The target is a type II toxin-antitoxin system RelE/ParE family toxin.

Target sequence: MAYYVEWSPRARQVLRSMEKDLAERIASKVMDIQFAPYHFVEKLIGENAWRMRVGDYRVILDINEPEKKIEVLELGHRKNIYKK

Starting antibody Fv, with VH and VL each numbered sequentially: VH: QVQLVQSGGEVKKPGASVKVSCKASGYTFGNSVISWVRQAPGQGLEWMGWIHTETGNTNYEQKFQGRVTMTTDTSTGTAYMELRSLTSDDTAVYYCARMQLSKNGKKSIRGLDVWGQGTTVTVSS VL: DIQLTQSPDSLAVSLGERATINCKSSQSLFYAPRDKNILAWYQQKPGQPPKLLIYWASRRHSGVPDRFSGSGSGTDFTLTISSLQAEDVAVYYCQQTLTPLFTFGGGTKVDIK

This is the structural model for those sequences.
């Protein structure tokens, strides 16, 4: 079963502000989700959202099963991503 | 040495099935996608589908949906492609090919970098 | 679904001269988060499996001679062989893996004039 990935404007902006090698690592791992989405992510308790870990960073995702679409909603350091 | 070694050629009658094996060596099998690609005599490359080697998740081209099954055996590092209800239009060389996924954020999705030698399947009455 | 159209279907080029092969995509192949176009080029000699030449539109795969280069972005891509050698007689294919439904171009046969 194939999924496709989209990035929110907010997540893209955070990615562009990162050190180049880190940004490449995160963006590459997000592409991998297309081939096995639930293998790489964990469901957030009490929310309709998913999380992928990349080192000290966290990627927050929406997975729309009817449309087979994965949206990258938010991206940040683990210390900061839950402050809101 | 990184390689994919495929099972030998086969001659089949219309209506039969064929199952081609693709054994990986020289790399970690579970962090990749194995794609199956066929080539009829004198024709171009035709993508059939892929399998994610760690989870077994598959994606098939519409033309083969319902006739093809792709599987893996992670204990032997082997991928399989079975094509059912063969017709003479299925006469082709069948290739398996690897695409690496990210490991520590590197090498992800650099195309099909390792190919098997091909398996000739001939379908004739 | 993304369609790839190669041109020309075949070409003949004198030894040592430049060969140019085009691949046009029905949709952009640009993946902004990695700042890369997800297009690959393959070489297939008679009786052999394809071999990867170029990935991400312009990056040479390990062991590929410098005379092979890829260029282009978005929907228009080019494979260039700067000085054709005898061993370069082959069929060349482009491929996209931006989407999970992989697509190949129809191929371009390169011969020596």
């Amino acid at each position: 079963m194939a999924y496709y990935v989209e990035w929110s404007p907010r997540a893209r902006q955070v990615l562009r502000s990162m050190e180049k090698d880190l940004a490449e690592r995160i963006a590459s791992k997000v592409m991998d989700i297309q081939f096995a989405p639930y293998h790489f992510v964990e469901k957030l308790i009490g929310e309709n959202a998913w999380r992928m870990r990349v080192g000290d960073y966290r990627v927050i995702l929406d997975i729309n099963e009817p449309e087979k679409k994965i949206e990258v909603l938010e991206l940040g350091h683990r210390k900061n991503i839950y402050k809101k | 040495q990184v390689q994919l070694v495929q099972s030998g050629g086969e001659v089949k009658k219309p209506g039969a099935s064929v199952k081609v094996s693709c054994k990986a060596s020289g790399y970690t099998f579970g962090n990749s996608v194995i794609s199956w690609v066929r080539q009829a005599p004198g024709q171009g490359l035709e993508w059939m589908g892929w399998i994610h080697t760690e989870t077994g998740n598959t994606n098939y081209e519409q033309k083969f949906q319902g006739r093809v099954t792709m599987t893996t055996d992670t204990s032997t590092g082997t991928a399989y492609m079975e094509l059912r209800s063969l017709t003479s239009d299925d006469t082709a060389v069948y290739y398996c090919a690897r695409m690496q996924l990210s490991k520590n954020g590197k090498k992800s999705i650099r195309g099909l970098d390792v190919w098997g030698q091909g398996t000739t399947v001939t379908v004739s009455s | 679904d993304i369609q790839l159209t190669q041109s020309p279907d075949s070409l003949a080029v004198s030894l040592g001269e430049r060969a140019t092969i085009n691949c046009k995509s029905s949709q952009s192949l640009f993946y902004a988060p990695r700042d890369k176009n997800i297009l690959a080029w393959y070489q297939q000699k008679p009786g052999q499996p394809p071999k990867l030449l170029i990935y991400w539109a312009s990056r040479r795969h390990s062991g590929v001679p410098d005379r092979f280069s890829g260029s282009g972005s978005g929907t228009d891509f080019t494979l260039t062989i700067s000085s054709l050698q005898a061993e370069d007689v082959a069929v060349y294919y482009c491929q996209q893996t931006l989407t999970p439904l992989f697509t190949f171009g129809g191929g371009t046969k390169v011969d020596i004039k």

All structures and effects described here come from computational assessment of the interface, not from experiment.

VH p.Thr58Phe leaves the ranking essentially unchanged. This CDR-H2 position hydrogen-bonds to target Met1 from backbone to backbone, which either residue can do, and the ring adds no contact. The starting design remains the running best.

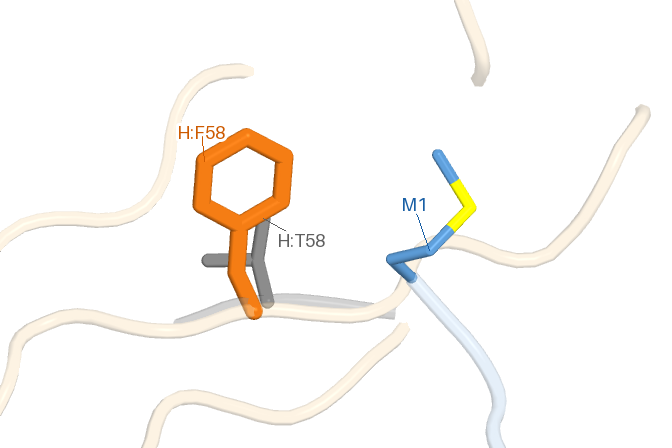
VH p.Thr58Phe near target Met1, with the old side chain in gray, the new one in orange and the target in blue. These views use one predicted model apiece and draw its polar contacts as dashes; a bond that most other predictions lack is treated as absent in the text.

VL p.Pro100Val ranks level with the running best and is not kept. In CDR-L3, valine retains proline's contact with target Ala2 and also reaches Gln34 and Phe35, while VH Lys106 forms a salt bridge with target Asp21. VH Thr58 and Asn59 lose their hold on the target's N-terminus, which may offset these additions.

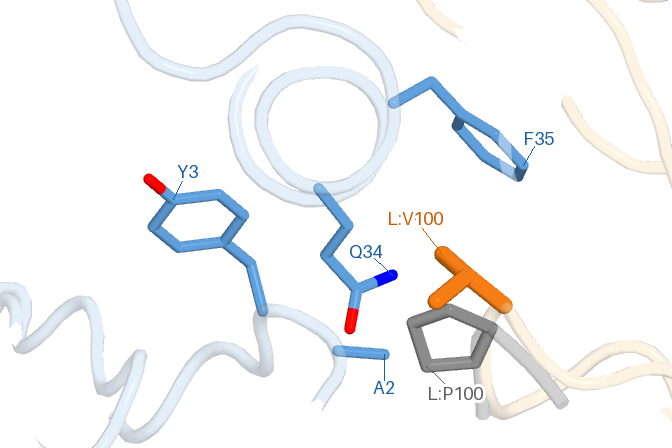
VL p.Pro100Val with target Ala2, Tyr3, Gln34 and Phe35.

VH p.Leu101Pro/p.Ser108Asp brings a large predicted loss. Proline at CDR-H3 position 101 still touches target Asp32 but gives up leucine's contact with Phe35. VH Ser108 hydrogen-bonds to that same Asp32, whereas aspartate sets a negative charge beside it. Lost packing and charge repulsion are both plausible causes.

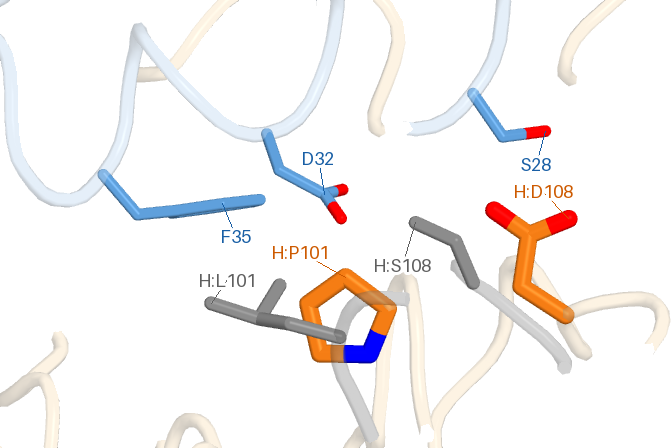
VH p.Leu101Pro/p.Ser108Asp with target Ser28, Asp32 and Phe35.

VL p.Tyr31Lys ranks far lower than the running best. The CDR-L1 tyrosine lies against target Met31 and hydrogen-bonds to Trp7 and the Ala27 backbone. Lysine keeps the Met31 contact but trades those bonds for one to the target Val5 backbone. A flexible, charged chain probably suits this largely nonpolar site less well than a ring bearing a hydroxyl.

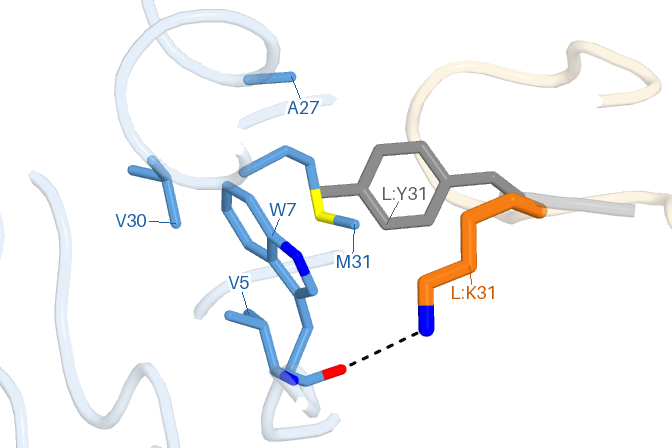
VL p.Tyr31Lys with target Val5, Trp7, Ala27, Val30 and Met31.

With VH p.Gly105Leu and VL p.Tyr31Ile/p.Ala32Tyr/p.Pro100Trp, the ranking falls steeply, and no reliable binding mode emerges. Isoleucine cannot make the side-chain hydrogen bonds of VL Tyr31. The other substitutions add bulk near the target's Glu24–Ser28 stretch, Arg12 and Ala2, respectively. Crowding is possible, but no single cause can be identified.

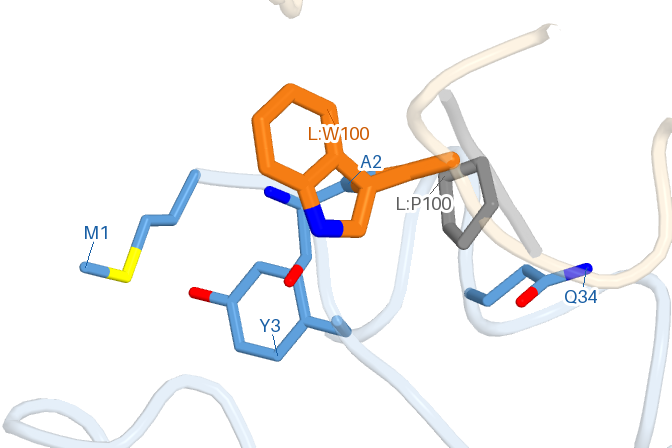
VL p.Pro100Trp with target Met1, Ala2, Tyr3 and Gln34.

VH p.Glu54Ser/p.Ser102Gly with VL p.Pro33His/p.Arg34Ile also ranks far lower. VH Ser54 loses glutamate's hydrogen bond to target His39, and VH Gly102 keeps only the backbone bond to target Asp32. VL Ile34 still rests on target Glu24 and Ala27, but without arginine's salt bridge to Glu24 or hydrogen bond to Ser28. VL His33 adds contact with target Leu15, apparently too little to balance so much lost polar bonding.

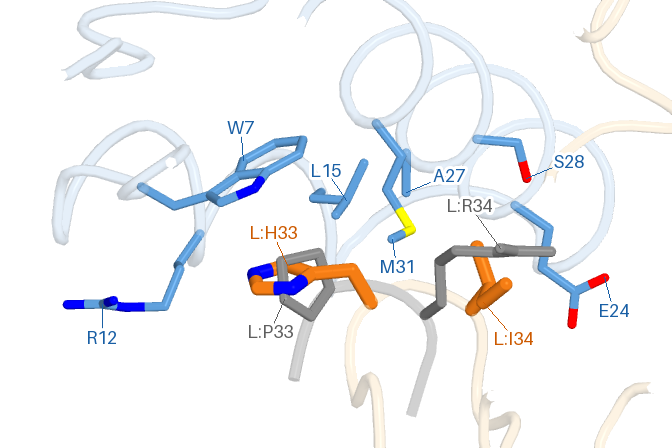
VL p.Pro33His/p.Arg34Ile with target Trp7, Arg12, Leu15, Glu24, Ala27, Ser28 and Met31.

A large predicted loss follows VH p.Val33Trp/p.Asn57Asp, and the complex cannot be modelled with confidence. VH Val33 sits against target Phe35, where tryptophan may not fit. VH Asn57 hydrogen-bonds to the backbone of target Met1 and Phe35, and aspartate lacks its side-chain donor. Either change could disturb the site.

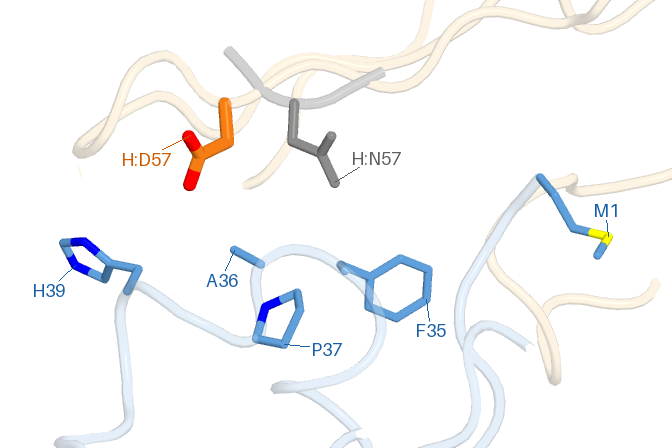
VH p.Asn57Asp with target Met1, Phe35, Ala36, Pro37 and His39.

VH p.Leu101Phe/p.Ser108Arg with VL p.Tyr31His/p.Pro33Phe ranks far below the running best, again without a dependable pose. The VH substitutions enlarge residues facing target Asp32, while the VL substitutions replace those facing Trp7. Arginine could in principle pair with Asp32, but any such benefit is not apparent in this combination.

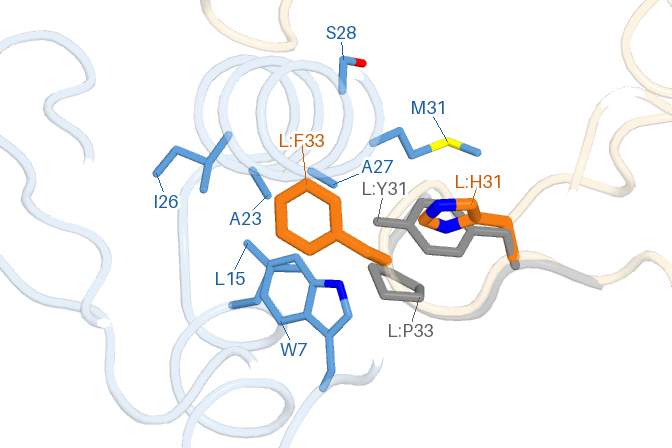
VL p.Tyr31His/p.Pro33Phe laid onto the earlier design's pose, with target Trp7, Leu15, Ala27 and Met31 among the residues drawn.

VH p.Lys107Pro gives a predicted gain and becomes the running best. The lysine has no stable target contact, whereas proline lies against target Glu24 and Ser28. Its CDR-H3 neighbours also shift: VH Ser102 now hydrogen-bonds to the side chain and backbone of Ser28, and the VH Ser108 backbone bonds to Ser28 as well. Some contacts disappear, including the bond from VH Ser108 to target Asp32. Replacing the long lysine may let the loop settle more closely on the helix, perhaps helped by proline's rigidity.

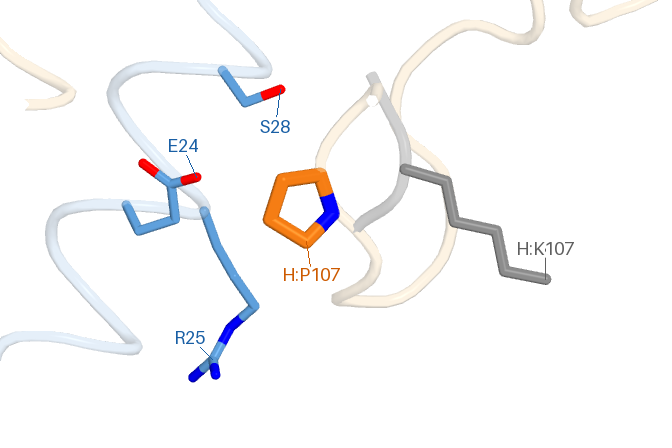
VH p.Lys107Pro with target Glu24, Arg25 and Ser28, the old binder laid onto the new pose.

VL p.Lys36Arg ranks lower than the new running best. Arginine turns a glancing CDR-L1 contact with target Glu24 into a salt bridge. However, VH Pro107 and VL Arg34 no longer pack against target Ser28, and VH Ser102 loses its bond to the Ser28 backbone. The exposed ion pair seems to be worth less than the close fit it displaces.

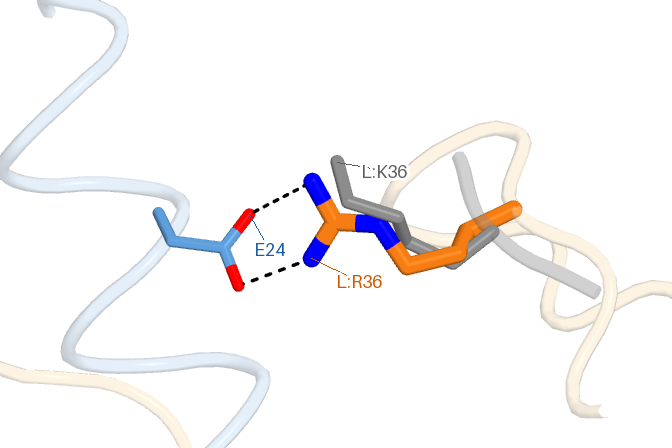
VL p.Lys36Arg with target Glu24.

VH p.His52Phe with VL p.Arg34Leu ranks higher, and both substitutions are carried forward. VH Phe52 keeps histidine's contacts with target Phe35, Ala36 and Phe40 and adds His39, so a nonpolar ring plausibly suits this aromatic patch. VL Leu34 preserves packing on target Glu24 and Ala27 but gives up the salt bridge and the Ser28 contact. That ion pair is evidently dispensable here, although the contributions of the two substitutions cannot be separated.

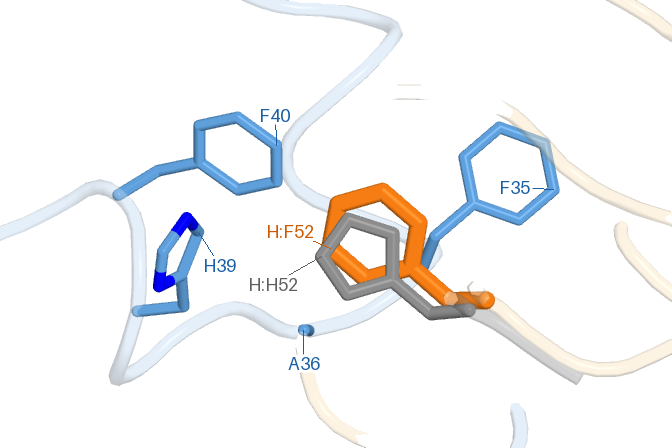
VH p.His52Phe with target Phe35, Ala36, His39 and Phe40.

VH p.Gly111Ala/p.Leu112Phe with VL p.His61Ala/p.Thr97Ser yields a further predicted gain and becomes the running best. None of the replaced residues touches the target consistently, and among the new ones only VL Ser97 grazes it, at Met31. Nearby, VL Pro100 gains contact with target Phe35 and VL Leu101 with Ala2, while VL Ile38 draws back from Met31. Direct contacts do not explain the result, which may reflect altered support for the loops.

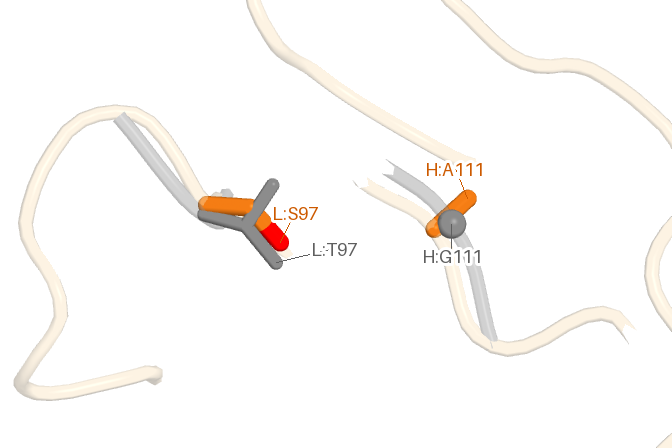
VL p.Thr97Ser and VH p.Gly111Ala, with no target residue close enough to be drawn.

VH p.Ser102Asp/p.Gly105Thr/p.Arg110Glu with VL p.Ile38Leu ranks far lower, and its placement on the target is uncertain. In the running best, VH Ser102 hydrogen-bonds to target Ser28 and Asp32, while VH Arg110 bonds to Gln34 and the Met31 backbone and lies against Met31 and Phe35. Acidic replacements remove these side-chain donors and probably repel Asp32. The other two positions make only marginal contacts, though they may contribute.

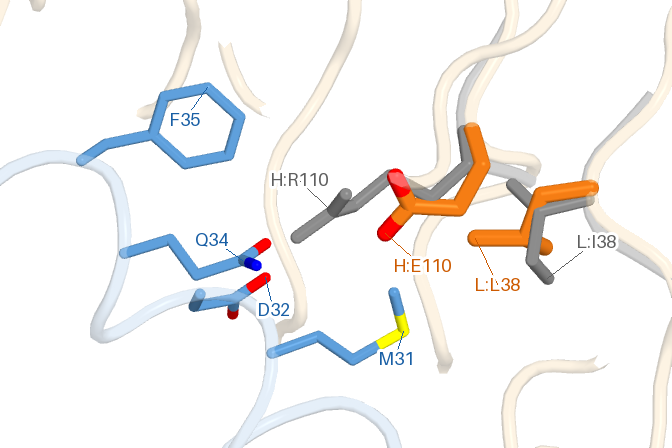
VH p.Arg110Glu and VL p.Ile38Leu laid onto the earlier design's pose, with target Met31, Asp32, Gln34 and Phe35.

The outcome for VH p.Trp50His/p.Ser108Trp with VL p.Ala32Tyr/p.Leu34Gly is a predicted loss. VH His50 offers target Phe35 a smaller ring, VL Gly34 gives up most of leucine's packing, and VL Tyr32 only brushes target Arg12, as alanine does. VH Trp108 packs against target Ser28 and Met31 but loses the backbone bond to Ser28. Hydrogen bonds from VH Asn57 and Ser102 also disappear, suggesting that the added bulk does not make up for a disturbed fit.

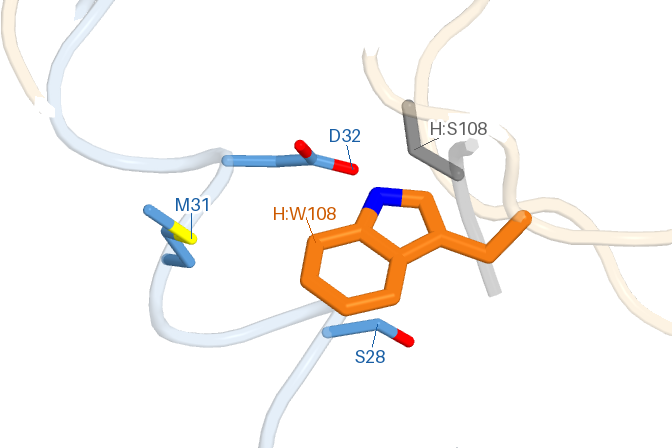
VH p.Ser108Trp with target Ser28, Met31 and Asp32.

VH p.Pro107Ala with VL p.Leu34Arg makes no appreciable difference and is not adopted. Alanine packs against target Glu24, which proline by now touches only lightly, and arginine restores the Glu24 salt bridge and the Ser28 contact. Unless opposing effects cancel, neither proline nor leucine is uniquely required. The tie also hints that VH Phe52 mattered more than VL Leu34 in their joint gain.

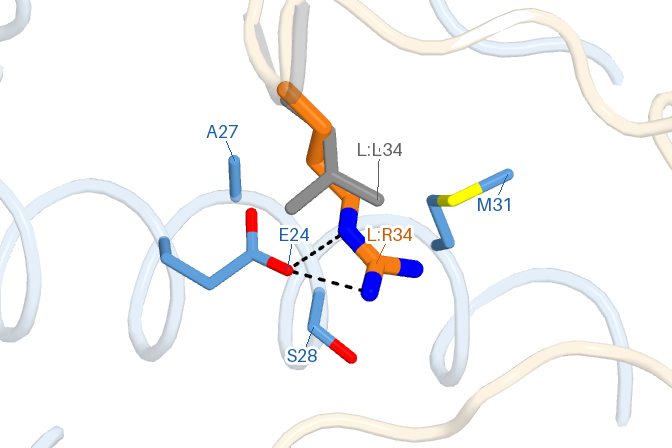
VL p.Leu34Arg with target Glu24, Ala27, Ser28 and Met31.

VL p.Tyr31Phe/p.Ile38Val ranks lower. Phenylalanine packs against target Trp7 and Met31 but, lacking the hydroxyl, cannot bond to Trp7 or the Ala27 backbone. Valine loses a faint contact with target Met31, and VH Arg110 loses its bond to that residue's backbone. Together with the lysine result, this suggests that the tyrosine hydroxyl matters, although the valine may share responsibility.

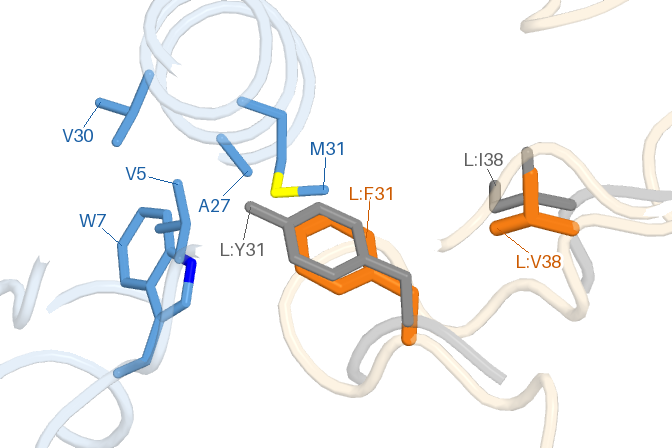
VL p.Tyr31Phe/p.Ile38Val with target Val5, Trp7, Ala27, Val30 and Met31.

The best design overall carries VH p.His52Phe/p.Lys107Pro/p.Gly111Ala/p.Leu112Phe and VL p.Arg34Leu/p.His61Ala/p.Thr97Ser. It ranks far higher than the starting design, and its interface is predicted with confidence.

Final sequence: VH: QVQLVQSGGEVKKPGASVKVSCKASGYTFGNSVISWVRQAPGQGLEWMGWIFTETGNTNYEQKFQGRVTMTTDTSTGTAYMELRSLTSDDTAVYYCARMQLSKNGKPSIRAFDVWGQGTTVTVSS VL: DIQLTQSPDSLAVSLGERATINCKSSQSLFYAPLDKNILAWYQQKPGQPPKLLIYWASRRASGVPDRFSGSGSGTDFTLTISSLQAEDVAVYYCQQSLTPLFTFGGGTKVDIK

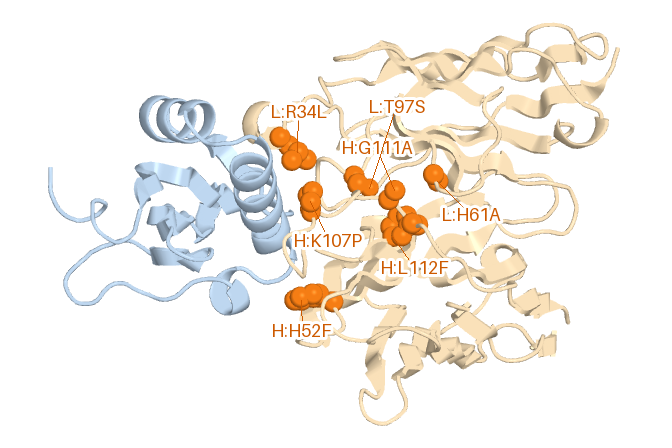
The whole final complex, with the target in pale blue, the binder in pale orange and the side chains that differ from the start as orange spheres.

The predictions favor a binder that encloses target Phe35 with nonpolar side chains, here VH Val33, Trp50, Met99 and Leu101 and VL Pro100 and Phe102, with an aromatic ring at VH 52 extending to target His39 and Phe40. Along the target's Ser28–Gln34 stretch they favor hydrogen-bonding groups: serine at VH 102, the backbone of a small residue at VH 108 and arginine at VH 110, with a compact residue at VH 107. Tyrosine is preferred at VL 31, where it both covers target Met31 and bonds to Trp7 and the Ala27 backbone. VL 34 appears to accept leucine or arginine against target Glu24 and Ala27. The predictions argue against acidic residues near target Asp32, replacing VL Tyr31, adding several bulky side chains at once, and gaining a salt bridge to target Glu24 at the expense of the fit around Ser28.